# Mutating a minibinder against a YjcQ family protein

The target is a YjcQ family protein from Acidaminococcus massiliensis.

Target sequence: MDNIRIIYRILSVLNSSMDTETFDERSLSPETLGITRARLLSLMRMLIQGGLVEGISVDVDTDGHFLVSKGRPRITLKGLDRLYPHDDYEKPKPNPLYTHGI

Starting binder: MSEKLVEKAAKAILKELKKYAKNANELVIEKEDGSEYIGPSDQLEDHAKNLAKQILSGTKIKKVYLINEETHKKVEPSAKVSKKKVEKAKKAS

Modelled complex:
């Protein structure tokens, strides 16, 4: 499973969890996603740094080991936009793909 | 912190980790404050040393487990096993 598909699954799980009081951590477990914990945390760190996920921090020490804060990961509006590439909740955009100028 | 004490505690921890894992596995240390430390696919000896250092430095640990790299399933040596081995090493020093 490639990283883009795993990112989509992570964001989808976080989107679905917005209505619950508890977060079922098994939904994002290494076993459920079929990846190592390290790969999961690398992807989570990228998503957090990119502003797609918030609520926790994922840091890497000088030995390459991961430090994960307490808390619950949450999807951001930017993360929702990634789930819906043509963002069905936004107004139709003018698309100036071709301008009539040289 | 004494390197001899760390090595002694790490040997005791390694003996217990070998009962549950044969090859490099990912180590997860869940702390009592809810934060986590994850040592990826290091050798079990490196995992044991790291766990020994954290316990001896006073880190309060809630749970320790390994994750198999190939199956991604938890392999659970309990946190009490790790704490007990470190405490034995402390008393023997």
């Amino acid at each position: 499973m490639d990283n883009i598909r795993i990112i989509y699954r992570i964001l989808s799980v976080l989107n679905s969890s917005m209505d619950t009081e508890t977060f079922d951590e098994r939904s994002l477990s290494p076993e459920t996603l079929g990846i190592t914990r390290a790969r999961l945390l690398s992807l989570m760190r990228m998503l957090i740094q990119g502003g797609l996920v918030e609520g926790i921090s994922v840091d890497v020490d000088t030995d390459g080991h991961f430090l994960v804060s307490k808390g619950r990961p949450r999807i951001t509006l930017k993360g929702l936009d990634r789930l819906y590439p043509h963002d069905d909740y936004e107004k139709p955009k003018p698309n100036p793909l071709y301008t009539h100028g040289i | 912190m004494s390197e001899k004490l760390v090595e002694k505690a790490a040997k005791a921890i390694l003996k217990e980790l070998k009962k549950y894992a044969k090859n490099a596995n990912e180590l997860v240390i869940e702390k009592e404050d809810g934060s986590e430390y994850i040592g990826p696919s290091d050798q079990l000896e490196d995992h044991a040393k790291n766990l020994a250092k954290q316990i001896l430095s006073g880190t309060k640990i809630k749970k320790v487990y390994l994750i198999n790299e190939e199956t991604h399933k938890k392999v659970e040596p309990s946190a009490k096993v790790s704490k007990k081995k470190v405490e034995k090493a402390k008393k023997a020093s």

Every structure and change in binding described here is predicted, not measured.

## 1. Y37F and Q43S

Problem: Binder Y37, in strand 2, lies against target H65 and L67 and hydrogen-bonds to that histidine. Binder loop residue Q43 has no lasting target contact. Would you expect Y37F with Q43S to destabilise the complex?

Solution: No, the complex is predicted to be stabilised, and both mutations are kept. F37 loses the hydrogen bond but retains the packing, suggesting that the ring matters more than the hydroxyl. Either mutation could account for the gain.

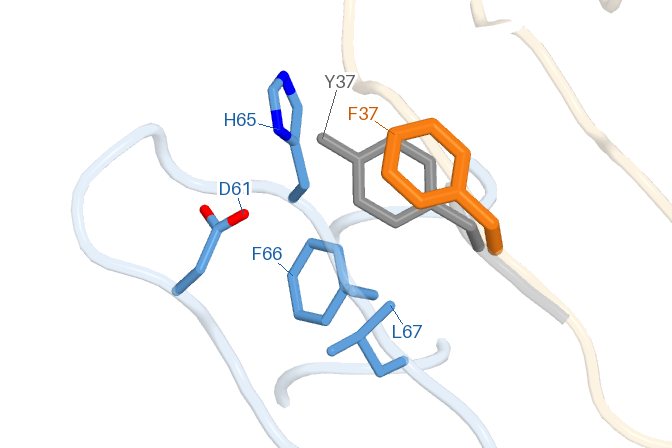
Y37F beside target D61, H65, F66 and L67, with the old side chain gray, the new one orange and target residues blue. These views use one predicted model apiece and draw its polar contacts as dashes; only those that persist from model to model count as bonds in the text.

## 2. A21D, G39S and A79V

Problem: Binder G39, in strand 2, grazes target H65, while binder A21 (loop) and A79 (helix 3) make no stable contact. Is this variant a poorer binder than the best design so far?

Solution: No, it is predicted to be better, and all three mutations carry forward. S39 rests against target H65 and hydrogen-bonds to it, although binder I38 loses its packing with target F66. The new hydroxyl plausibly helps, but its effect is not isolated.

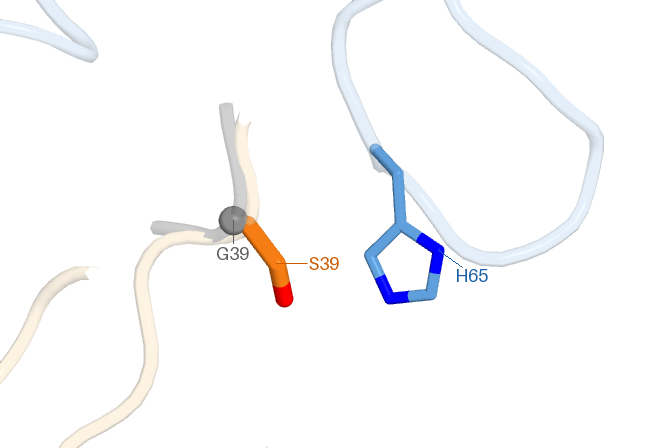
G39S beside target H65.

## 3. G34Y, F37L and N50S

Problem: In binder strand 2, G34 brushes target K70 and F37 covers target H65 and L67. Binder N50, in helix 2, just reaches target H65. By your estimate, do these mutations strengthen, weaken or preserve binding?

Solution: They greatly weaken predicted binding and are dropped. No reliable bound arrangement emerges, so contacts cannot explain the loss. Giving up glycine's flexibility or the aromatic ring at position 37 might contribute.

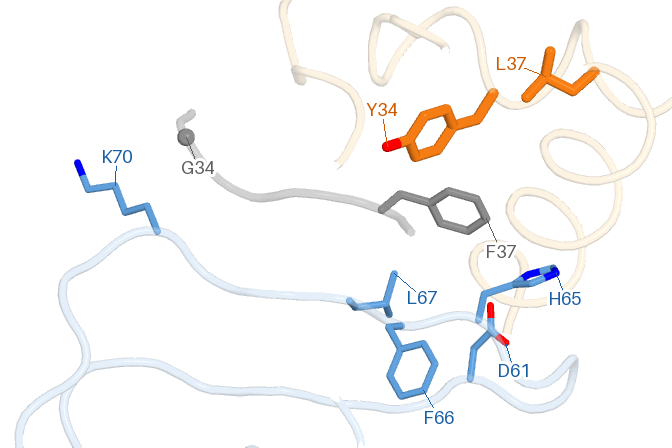
F37L and G34Y overlaid on the earlier pose, near target H65, L67 and K70.

## 4. I38V and H72G

Problem: Binder I38, in strand 2, sits against target R37 and L41 and shares a backbone hydrogen bond with target F66. Binder H72, in strand 4, leans on target E31. Is the effect on affinity enhancing, neutral or detrimental?

Solution: Detrimental, as modelled, so neither is kept. V38 has the same partners as isoleucine, whereas G72 loses its hold on the target. The missing histidine is the likelier cause, though the smaller valine may also fill its site less well.

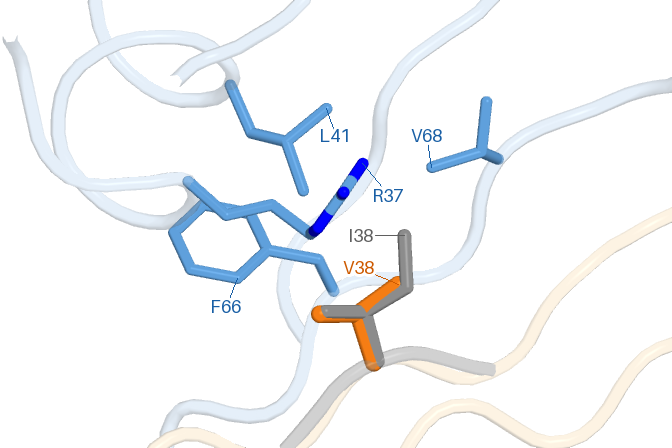
I38V among target R37, L41, F66 and V68.

## 5. E32P and H72G

Problem: Binder E32 lies in a loop without steady target contact, and binder H72 meets target E31. Does this variant bind more tightly than the best design so far?

Solution: No, predicted binding is weaker, and the variant is set aside. Neither P32 nor G72 engages the target. A second loss with H72G points toward the histidine, although proline could also strain the loop.

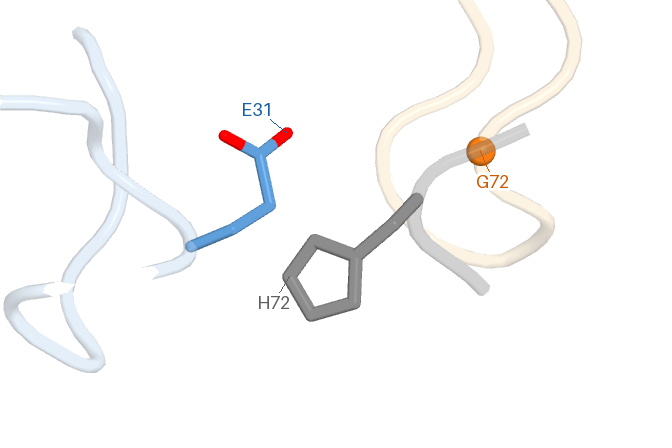
H72G beside target E31.

## 6. S35L and E36D

Problem: In binder strand 2, S35 contacts target S69, and E36 forms a backbone hydrogen bond with target V68. Would you expect these mutations to destabilise the complex?

Solution: Yes, severe destabilisation is predicted, and both are discarded. The binder cannot be placed with confidence. Aspartate generally suits strands less well than glutamate, and leucine may crowd the target loop, but neither idea is tested alone.

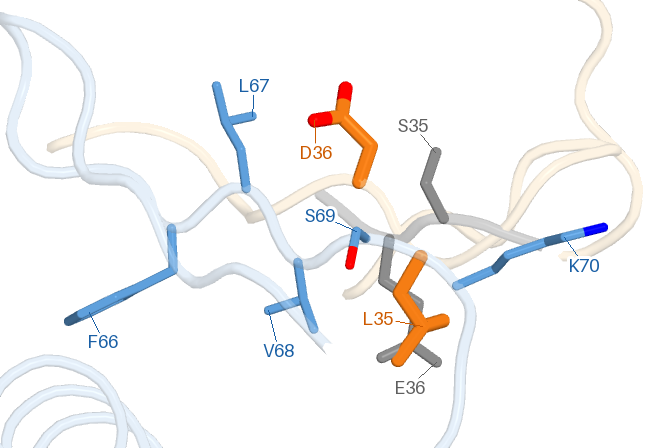
S35L and E36D overlaid on the earlier pose, near target V68, S69 and K70.

## 7. E26Q, V28L and N50L

Problem: In binder strand 1, E26 forms a salt bridge with target R37, which binder V28 only skims. Binder N50 lightly touches target H65. Is this variant a poorer binder than the best design so far?

Solution: Yes, it is predicted to be poorer and is not retained. Q26 hydrogen-bonds to target R37, while L28 loses contact. Binder L50 gains packing with target H65, and binder I38 with target V68. These additions may fail to repay the lost charge pairing.

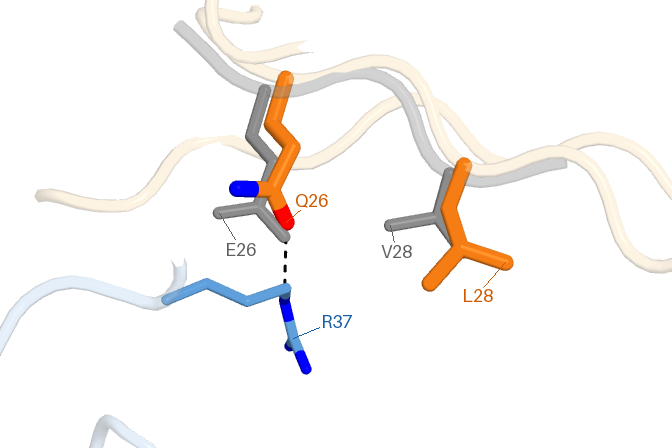
E26Q and V28L beside target R37.

## 8. N50L and H72I

Problem: Binder N50 makes marginal contact with target H65, and binder H72 rests on target E31. What is your estimate: is binding strengthened, weakened or preserved?

Solution: Greatly weakened, by the computed estimate, so the best design so far stands. The binding geometry is too uncertain to supply an explanation. Both positions trade polar groups for hydrocarbon, which may suit their polar partners poorly.

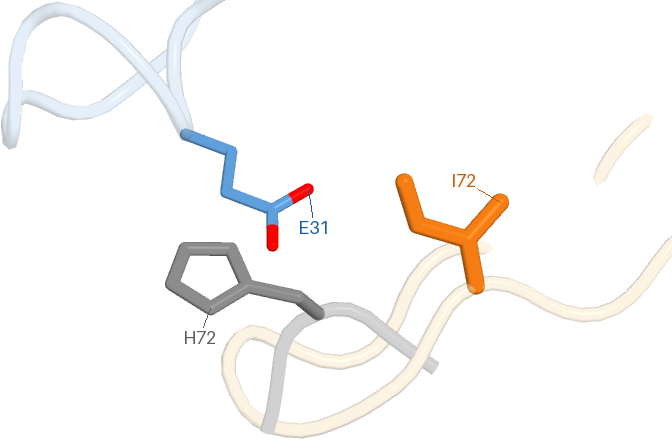
H72I overlaid on the earlier pose, beside target E31.

## 9. E26K and F37L

Problem: Binder E26 pairs with the positive charge of target R37, and binder F37 lies across target H65 and L67. How would you classify the effect on affinity: enhancing, neutral or detrimental?

Solution: Strongly detrimental in the prediction, and both are dropped. K26 and L37 keep their packing partners, but the salt bridge disappears. Binder S35, I38 and S39 lose interactions, while binder N25, P40 and S41 gain some. Repulsion between lysine and target R37 is a plausible cause, perhaps compounded by losing the ring.

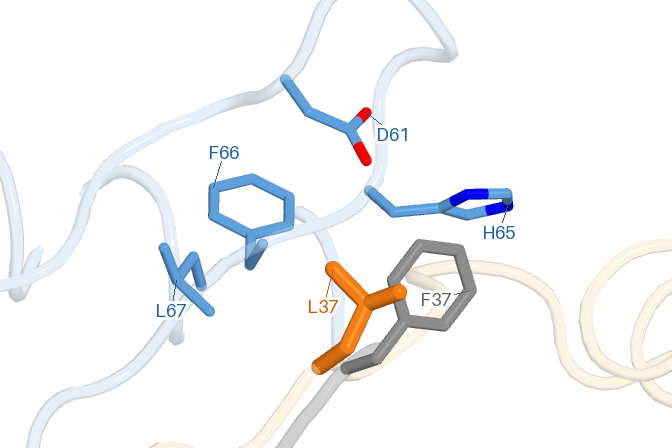
F37L beside target D61, H65, F66 and L67.

## 10. K63E and H72G

Problem: Binder K63, in strand 3, has no regular target partner, while binder H72 touches target E31. Does this variant bind more tightly than the best design so far?

Solution: No, modelled binding is far weaker, and the variant is rejected. E63 makes no lasting contact and G72 scarcely reaches target E31. The contacts do not explain why this loss exceeds those of the earlier H72G variants.

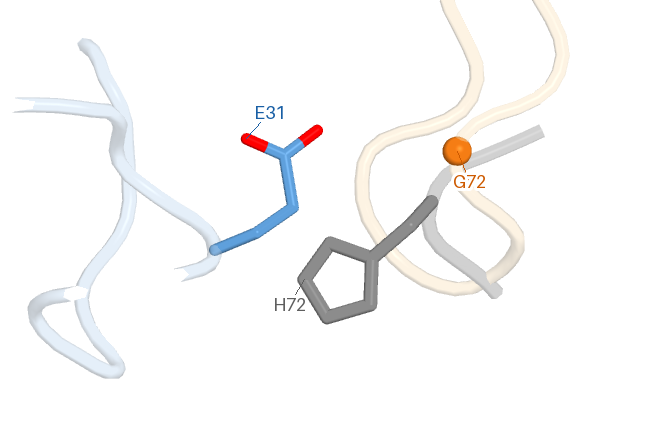
H72G next to target E31.

## 11. G34E and I38W

Problem: Binder G34 skims target K70. Binder I38 nestles against target R37 and L41, its backbone bonded to target F66. Would you expect these mutations to destabilise the complex?

Solution: Yes, the predicted loss is large, and neither is kept. No dependable pose is found. Tryptophan may be too bulky for the site, or binder position 34 may need glycine, which would also fit variant 3.

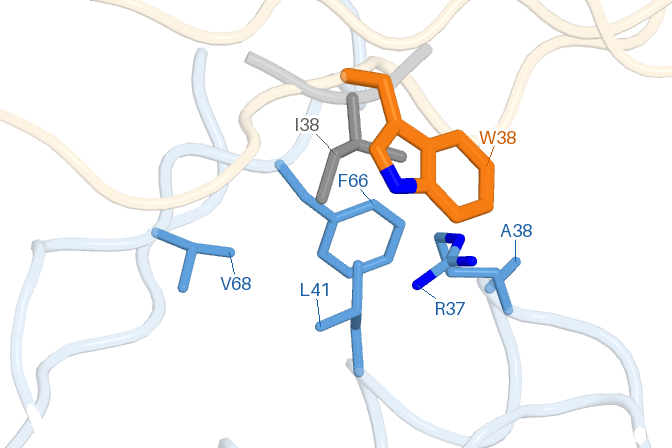
I38W overlaid on the earlier pose, among target R37, A38, L41, F66 and V68.

## 12. P40I and E87K

Problem: Binder P40, in strand 2, contacts target A38 and F66. Binder E87, in helix 3, has no persistent contact. Is this variant a poorer binder than the best design so far?

Solution: No, it is predicted to be better, and both mutations carry forward. I40 keeps proline's partners and adds target R37, against which binder I38 no longer packs. Isoleucine's hydrophobic bulk and preference for strands probably help, though E87K may contribute.

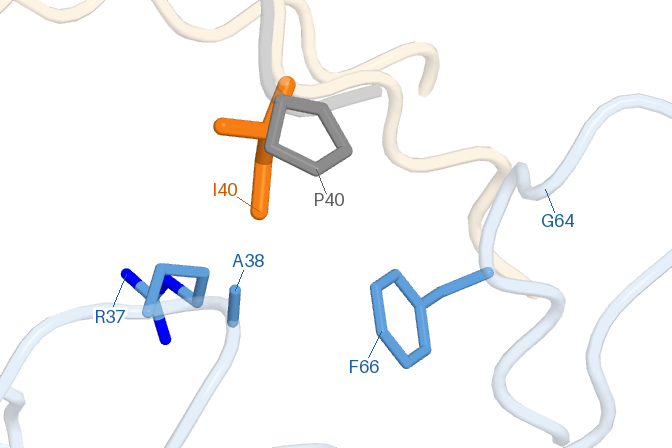
P40I among target R37, A38, G64 and F66.

## 13. D33I and E69D

Problem: In the binder's loops, D33 brushes target K70 and E69 hydrogen-bonds to the backbone of target R37. Would you estimate that these mutations strengthen, weaken or preserve binding?

Solution: They sharply weaken computed binding and are discarded. The binder's placement becomes uncertain, so explanations are tentative. The shorter D69 may not reach the target backbone, and I33 puts a hydrophobic group near a lysine.

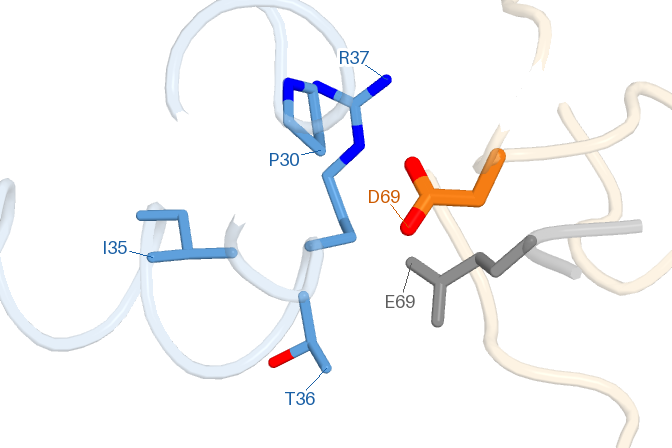
E69D overlaid on the earlier pose, near target P30, I35, T36 and R37.

## 14. F37M and I38N

Problem: Binder F37 covers target H65 and L67, while binder I38 touches target L41 and bonds to the backbone of target F66. Classify the effect on affinity: enhancing, neutral or detrimental?

Solution: Highly detrimental, as predicted, so neither is adopted. M37 and N38 keep those contacts, but binder I40 loses target R37, and binder N50 loses a hydrogen bond it now makes to target H65. A flexible chain and a polar amide probably fit this hydrophobic patch less well.

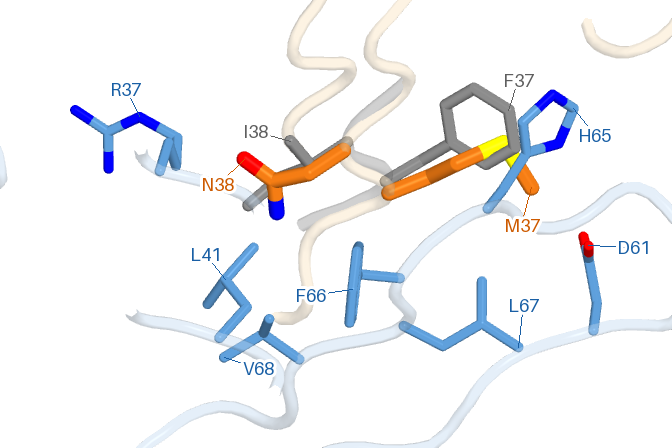
I38N and F37M near target L41, H65, F66 and L67.

## 15. E36F, K53H and E69L

Problem: Binder E36 and E69 hydrogen-bond to the backbones of target V68 and R37, respectively. Binder K53, in helix 2, grazes target D63. Does this variant bind more tightly than the best design so far?

Solution: No, predicted binding is much weaker, and the variant is dropped. The binder docks differently: F36 lies against target T20 and forms backbone bonds with target T22 and D24, while H53 and L69 lack stable contacts. Replacing charges with hydrophobic groups may undermine the original arrangement.

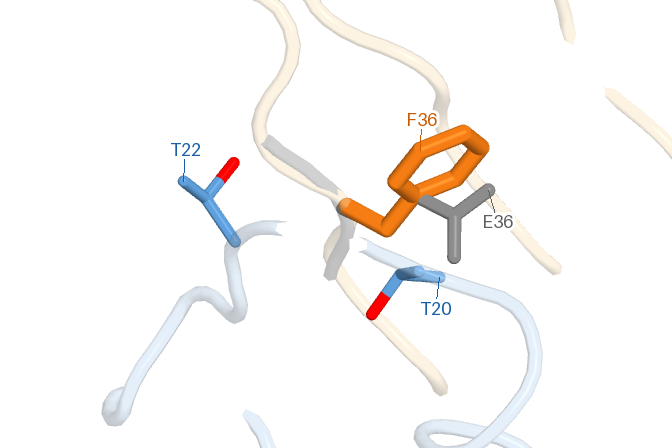
E36F near target T20 and T22, with the old binder overlaid on the new pose.

## 16. F37Y and I40L

Problem: Binder F37 rests on target H65 and L67, and binder I40 on target R37, A38 and F66. Would you expect these mutations to destabilise the complex?

Solution: Yes, destabilisation is predicted, and neither is kept. Y37 regains its hydrogen bond to target H65 and L40 keeps isoleucine's partners, so the contacts do not explain the loss. A cost of partly burying the hydroxyl would agree with variant 1, but leucine's shape could also matter.

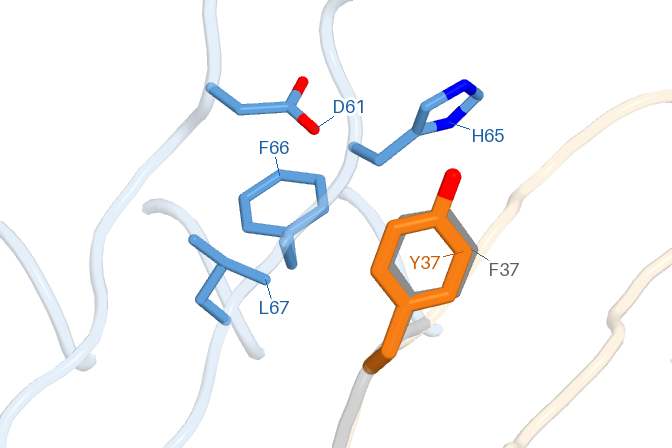
F37Y beside target D61, H65, F66 and L67.

## What this target wants

The best design overall carries A21D, Y37F, G39S, P40I, Q43S, A79V and E87K. It is predicted to bind far better than the start, with a confidently modelled interface.

Final binder: MSEKLVEKAAKAILKELKKYDKNANELVIEKEDGSEFISISDSLEDHAKNLAKQILSGTKIKKVYLINEETHKKVEPSVKVSKKKVKKAKKAS

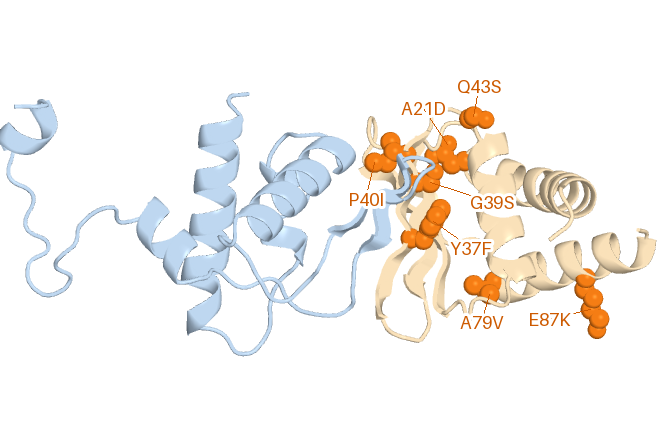
The final complex, with the target pale blue, the binder pale orange and side chains that differ from the start as orange spheres.

The predictions favor a binder whose strand 2 pairs, through the backbones of E36 and I38, with target V68 and F66. Along that strand they favor phenylalanine at 37 over target H65 and L67, isoleucine at 38 against target L41, serine at 39 bonding to target H65, and isoleucine at 40 against target R37, A38 and F66.

Around this core they favor polar binder residues: E26 for the charge of target R37 and E69 for its backbone, S35 beside target S69, N50 at target H65, and H72 against target E31.

They disfavor variants that remove the negative charge at binder position 26, lose the ring at 37, or replace binder G34, E36, I38, E69 or H72. Because the mutations all come in groups, each of these preferences remains an inference.